Varying a minibinder against shikimate kinase

The target is shikimate kinase from Hydrogenothermaceae: MRNIYLVGFMGSGKSTVGKLLAEKLGFRFVDIDQEIEKEEGKKIKDIFREKGESYFRDLEKRMIERFLGSKNLVVSTGGGLGADSENMRKMKENGTVIWLDTPLETVFERCKGDDERPLLKKNRKEIKELFEKRKKIYAQADIRISTEGKSPYQIVNEILGRIR

The starting binder is: QVDFAAMHAQIHEAARNGASKAERVALIDSFIDELINELDRIGADPKAKPSEEFDAKEMMEVLFFEREKVRAEQ

Computed backbone of the complex, before any changes:
């Protein structure tokens, strides 16, 4: 069975949904960011500090290339990886790409009601601009799943019904 | 020293004052450095919430986008 790639903006639940989906399918769960850290022997923040953003984006692309010969993976992607046109194209050619679509307003409402999150609250305009840019690429996914008002289990069941 | 909430205001201020693309990129890079230092503080704090690390990582992505926009100016 071909790989499944989860894409989506922050707060979309990619890792939680991905782990549950992998369990239900009997697939291996992969978090790309964790795999990059493991192979580099460094945290991503230290990769940024020492090598820069461009180097990190190249690591993401190499990781996608590595998966081309693999199967039976559920892959959780970072928000930037899934918003790159070339990465999206490659993932769609070698697997099923699922966009976990959480409306940005829902993310902001959760911030207001739950915890003090000053970086998000103080930078809403900039976050919205990034969200809108990335959404254009996420929307090219094979399957869109709205997360609004759904538990991770409901989202996984919906995915299972869509991928047959 | 750098207020992340005022980042866009400082970038706009520099542009109005005639700062070059390179100077504005350097300003954004300094914000990125401060945020990496914040991630170090969060990682060393056993009381830090997981949301603090998550939010700081997402702000890194916002700063990368701001830098991309400056570099793309004609």
């Amino acid at each position: 069975m071909r790989n499944i790639y989860l894409v989506g903006f922050m707060g979309s639940g990619k890792s939680t949904v991905g782990k549950l989906l992998a369990e239900k399918l009997g697939f291996r769960f992969v978090d790309i960011d964790q795999e990059i850290e493991k192979e580099e022997g460094k945290k991503i923040k230290d990769i940024f500090r020492e090598k820069g953003e461009s180097y990190f984006r190249d690591l993401e692309k190499r990781m996608i290339e590595r998966f081309l010969g693999s199967k039976n993976l559920v892959v959780s992607t970072g928000g930037g990886l899934g918003a790159d046109s070339e990465n999206m194209r490659k993932m769609k050619e070698n697997g099923t790409v699922i966009w976990l679509d959480t409306p940005l307003e829902t993310v902001f409402e959760r911030c207001k009601g739950d915890d003090e999150r000053p970086l998000l609250k103080k930078n809403r305009k900039e976050i919205k601009e990034l969200f809108e840019k990335r959404k254009k690429i996420y929307a090219q996914a094979d399957i869109r799943i709205s997360t609004e008002g759904k538990s991770p289990y409901q989202i996984v069941n919906e995915i299972l019904g869509r991928i047959r | 020293q750098v207020d992340f909430a005022a980042m866009h205001a400082q970038i706009h201020e520099a542009a109005r004052n005639g700062a070059s693309k390179a100077e504005r990129v350097a300003l954004i890079d300094s914000f990125i450095d401060e945020l990496i230092n914040e991630l170090d503080r969060i990682g060393a704090d056993p009381k830090a919430k997981p949301s603090e690390e998550f939010d700081a990582k997402e702000m890194m992505e916002v700063l990368f986008f701001e830098r991309e926009k400056v570099r793309a100016e004609q």

All structures and outcomes described here are computed predictions, and none has been verified by measurement.

The first variant carries F65I, and relative to the starting binder its predicted binding deteriorates sharply. Phe65, in the binder's third helix, rests against the target's Glu129, Leu130 and Lys133. With isoleucine there, the binder cannot be placed reliably on the target. Isoleucine is shorter and branches close to the backbone, so it may be unable to lie across this patch. The starting binder remains the current lead.

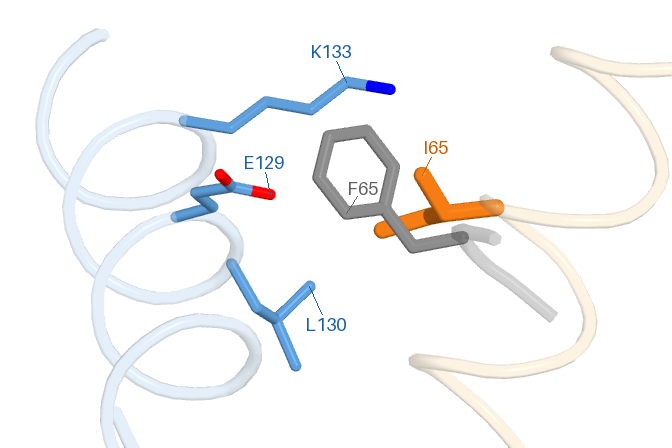
F65I beside the target's Glu129, Leu130 and Lys133, with the old side chain in gray, the new one in orange and target residues in blue. Only one of the repeated predictions is pictured each time, with dashes for its possible hydrogen bonds; a bond that most other predictions lack is treated as absent in the text.

If G43D is introduced into the binder, binding is predicted to improve. Gly43, in the second helix, has no lasting contact with the target, whereas aspartate forms a salt bridge with the target's Lys45. The gain plausibly comes from having a side chain that reaches this lysine. G43D joins the current lead.

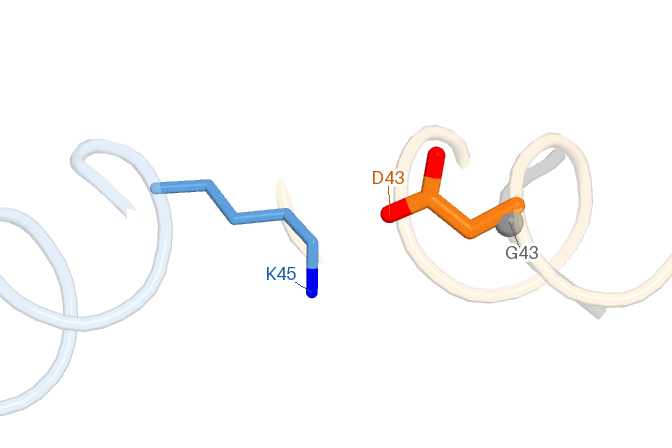
G43D with the target's Lys45.

The expectation for I36M is much weaker binding. Ile36, in the binder's second helix, sits against the target's Phe48 and Arg49. Methionine keeps both, touches the target's Lys45 and adds a backbone hydrogen bond to Arg49. These contacts do not explain the loss, though a compact, less flexible side chain may fit better here. Ile36 stays.

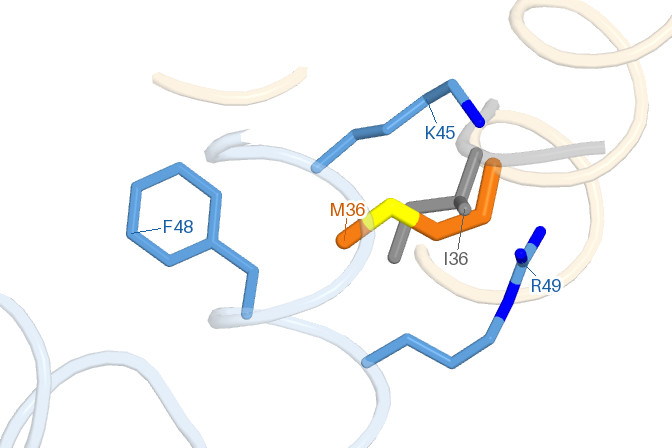
I36M with the target's Lys45, Phe48 and Arg49.

For K57L, modelled binding falls far below that of the current lead. Lys57, in the binder's third helix, leans on the target's Met10, but leucine finds no steady partner. The binder also shifts, and its Ile36 leaves the target's Phe48. Lysine's long carbon chain may supply a reach that leucine lacks, and the mutation is dropped.

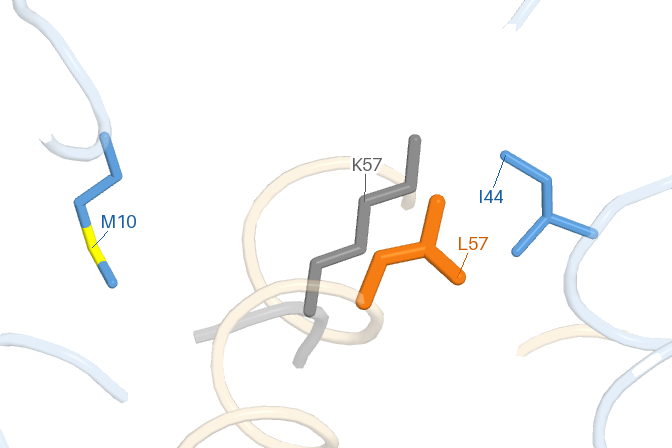
K57L with the target's Met10 and Ile44.

If the binder takes E58L, binding is expected to improve greatly. Glu58, in the third helix, lies against the target's Phe9 and Met10, a greasy setting for a charged group. Leucine keeps those neighbours and also reaches the target's Ile127. It probably fills this nonpolar site while avoiding the cost of stripping water from a carboxylate. E58L is carried forward alongside G43D.

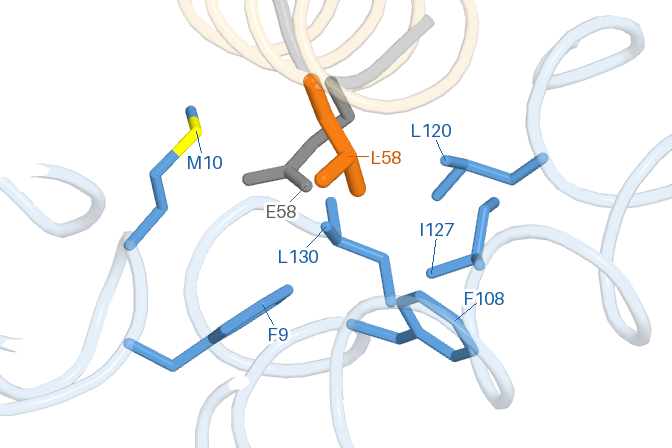
E58L among the target's Phe9, Met10, Phe108, Leu120, Ile127 and Leu130.

The prediction is that F65Y leaves binding about the same. Tyrosine covers the target's Glu129, Leu130 and Lys133 just as phenylalanine does, and elsewhere the binder's Ser51 meets the target's Cys111. The ring seems to do the same job with or without a hydroxyl, so the current lead keeps Phe65.

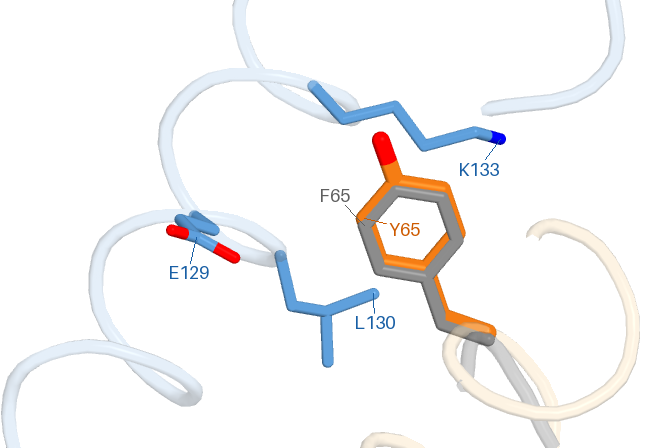
F65Y with the target's Glu129, Leu130 and Lys133.

With R67H, predicted binding deteriorates relative to the current lead. Arg67, in the binder's third helix, forms a salt bridge with the target's Glu53. Histidine, shorter and mostly uncharged, only grazes that glutamate, which likely accounts for the decline. Elsewhere, small gains by the binder's Phe4 and Ser51 come as its Phe54 parts from the target's Cys111. Arg67 is retained.

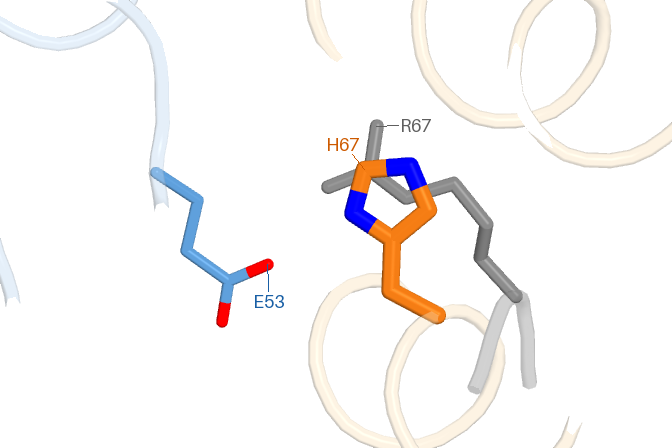
R67H with the target's Glu53.

If D43Q is introduced, modelled binding stays about the same. The binder's Asp43 gives up its salt bridge to the target's Lys45, but glutamine still rests against that lysine, and the binder's Ser51 picks up the target's Cys111 and Asp114. This suggests that the advantage over glycine does not require a negative charge. Asp43 remains in the current lead.

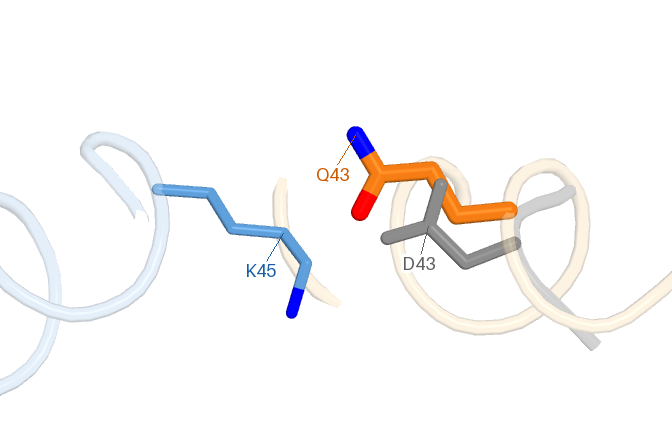
D43Q with the target's Lys45.

M59L is expected to leave binding essentially unchanged. Met59, in the binder's third helix, touches the target's Leu119, Asn123 and Ile127, and the shorter leucine misses Ile127. Nearby, the binder's Ser51 gains the target's Cys111 and Asp114, while the binder's Phe54 loses Cys111. Either hydrophobic side chain appears adequate, and Met59 stays.

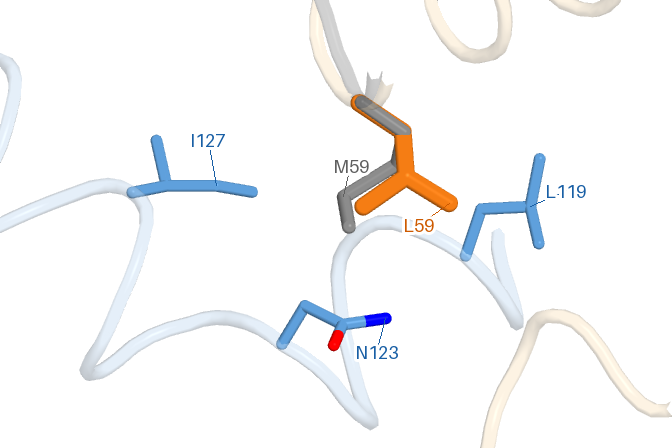
M59L with the target's Leu119, Asn123 and Ile127.

For F65M, predicted binding holds level with the current lead. Methionine spans the same target residues as phenylalanine: Glu129, Leu130 and Lys133. An aromatic ring therefore looks dispensable. Taken with the isoleucine and tyrosine variants, this points to a need for length without branching near the backbone. The mutation is not adopted.

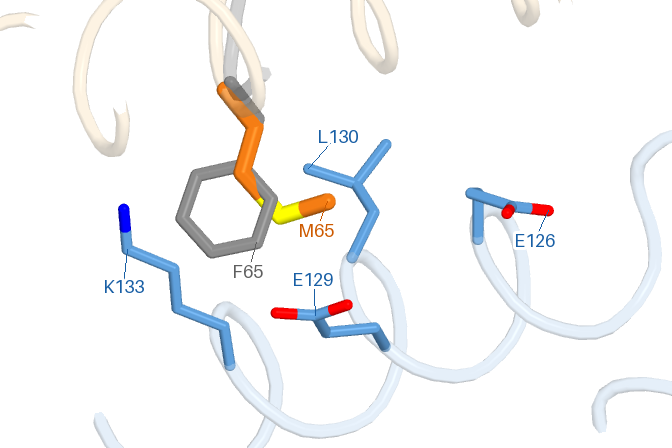
F65M with the target's Glu126, Glu129, Leu130 and Lys133.

If I36D is made, binding is predicted to weaken. Aspartate stays against the target's Arg49, without forming a salt bridge, and loses isoleucine's contact with the target's Phe48. The binder's Met60 comes away from Phe48 too, although its Ser51 gains the target's Cys111. Nonpolar cover for the aromatic ring seems to matter more here than an acid beside the arginine. Ile36 is kept.

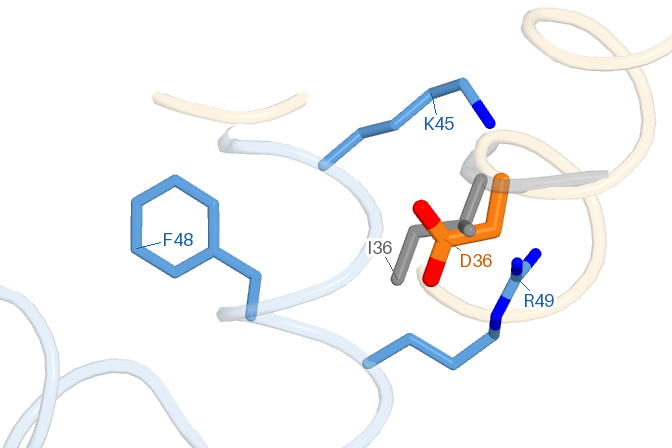
I36D with the target's Lys45, Phe48 and Arg49.

The prediction for F4Y is stronger binding. Phe4, in the binder's first helix, only brushes the target's Leu119, while tyrosine settles against both Pro118 and Leu119. Along the same helix, His8 trades packing against the target's Glu126 for packing against the target's Lys122 and a hydrogen bond to its backbone. The binder's His12 also gains a hydrogen bond to Glu126. The hydroxyl may favor a better seating of this helix, outweighing the lost contacts of the binder's Asp55 and Met59 with the target's Leu120 and Ile127, respectively. F4Y joins the current lead.

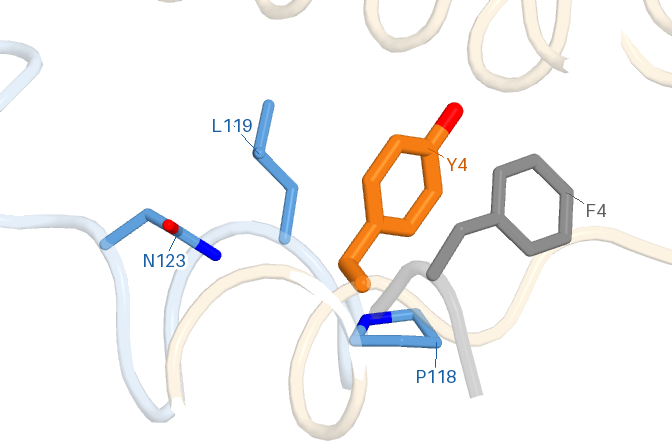
F4Y with the target's Pro118, Leu119 and Asn123.

With F65Y, now alongside Tyr4, computed binding is about equal to that of the current lead. Either ring lies across the target's Glu129, Leu130 and Lys133. The binder's Phe54 and Leu58 lose touch with the target's Phe108, apparently at little cost. The hydroxyl again offers no evident benefit at this position, and Phe65 stays.

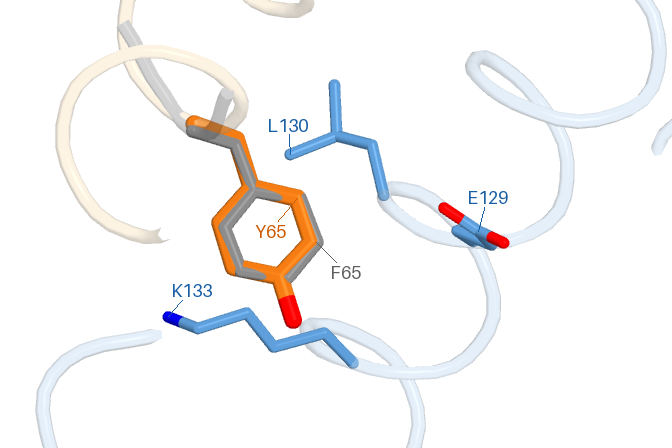
F65Y with the target's Glu129, Leu130 and Lys133.

If A56I is introduced, binding is expected to weaken. Ala56, in the binder's third helix, makes no consistent target contact, and isoleucine merely skims the target's Leu119. Several changes that came with Tyr4 reverse: the binder's Asp55, Met59 and His8 regain their earlier packing, while Tyr4 leaves the target's Pro118 and His8 leaves the target's Lys122. The added bulk may unseat the first helix, so Ala56 is retained.

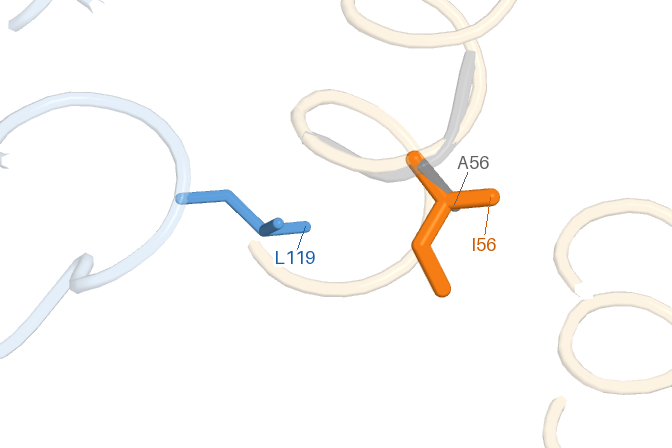
A56I with the target's Leu119.

H12K is predicted to weaken binding. His12, in the binder's first helix, hydrogen bonds to the target's Glu126. Lysine might seem a natural partner for a glutamate, but it ends up near the target's Lys125, a like charge. The binder's Tyr4 and His8 again lose the target's Pro118 and Lys122. Repulsion and the missing hydrogen bond probably both contribute, and the mutation is dropped.

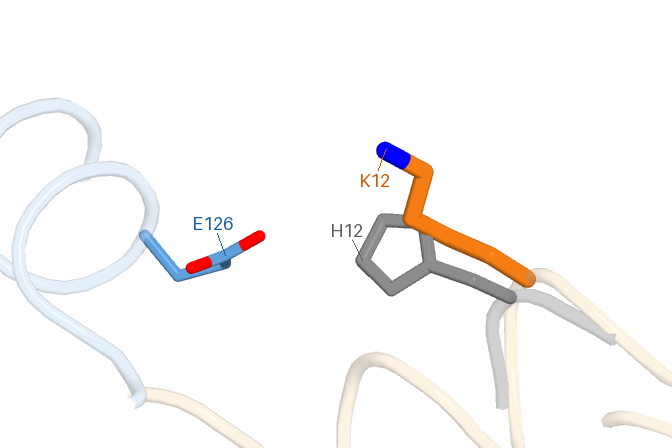
H12K with the target's Glu126.

For E68K, modelled binding remains close to that of the current lead. Glu68, late in the binder's third helix, forms a salt bridge with the target's Lys133, while lysine has no stable partner. The binder's Phe54 and Leu58 also slip off the target's Phe108. The bridge may be worth little because water competes for both charges. Glu68 stays.

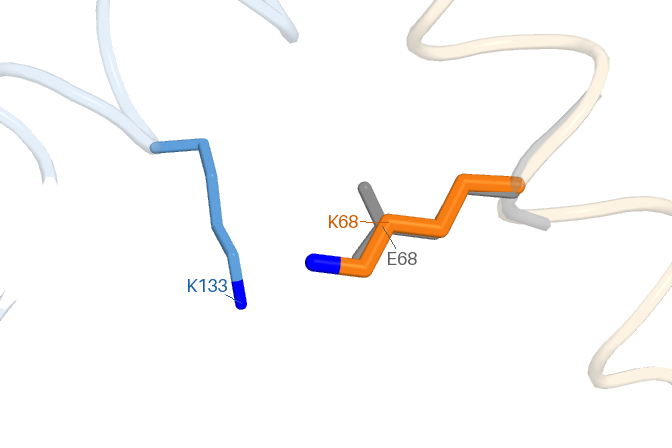
E68K with the target's Lys133.

If K49R is introduced, binding is expected to stay about the same. Lys49, in the loop before the binder's third helix, has only a glancing contact with the target's Asp114, and arginine makes no lasting one. The binder's Phe54 also loses the target's Phe108. This loop position seems to contribute little with either basic residue, and Lys49 is kept.

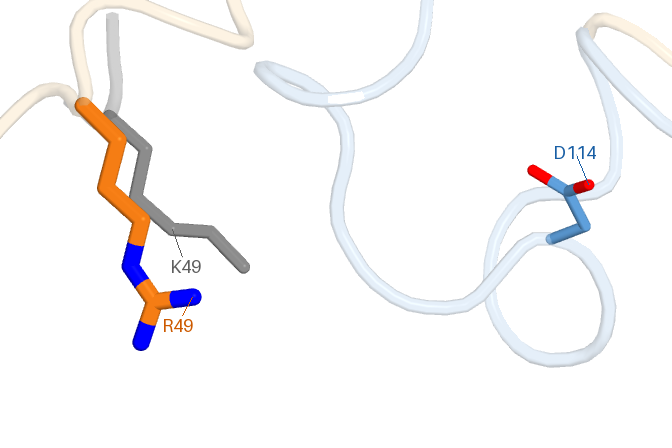
K49R with the target's Asp114.

The best design overall combines F4Y, G43D and E58L. It has a confidently modelled interface and is predicted to bind far better than the starting binder.

Its sequence is: QVDYAAMHAQIHEAARNGASKAERVALIDSFIDELINELDRIDADPKAKPSEEFDAKLMMEVLFFEREKVRAEQ

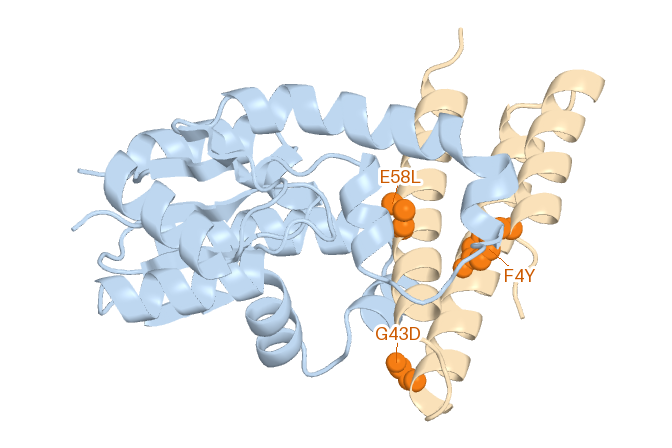
The whole final complex, with the target in pale blue, the binder in pale orange and the side chains changed by F4Y, G43D and E58L as orange spheres.

Against this target, the predictions favor a hydrophobic centre on the binder's third helix. Leucine at position 58, the largest single gain, faces the target's Phe9, Met10 and Ile127, flanked by the binder's Phe54, Val62 and a methionine or leucine at 59. Binder position 65 suits a long or aromatic side chain, with phenylalanine, tyrosine and methionine all comparable. In the second helix, isoleucine at 36 is the preferred cover for the target's Phe48, and position 43 benefits from a side chain that reaches the target's Lys45, whether aspartate or glutamine.

Around this centre, the predictions favor the binder's Lys57 against the target's Met10 and its Arg67 paired with the target's Glu53. On the first helix, they favor Tyr4 over the target's Pro118 and Leu119, and His12 bonded to the target's Glu126. Binder positions 49 and 68 tolerate the mutations tried. The predictions argue against glutamate at 58, isoleucine at 65 or 56, methionine or aspartate at 36, leucine at 57, histidine at 67, and a lysine at 12 that brings positive charge near the target's Lys125.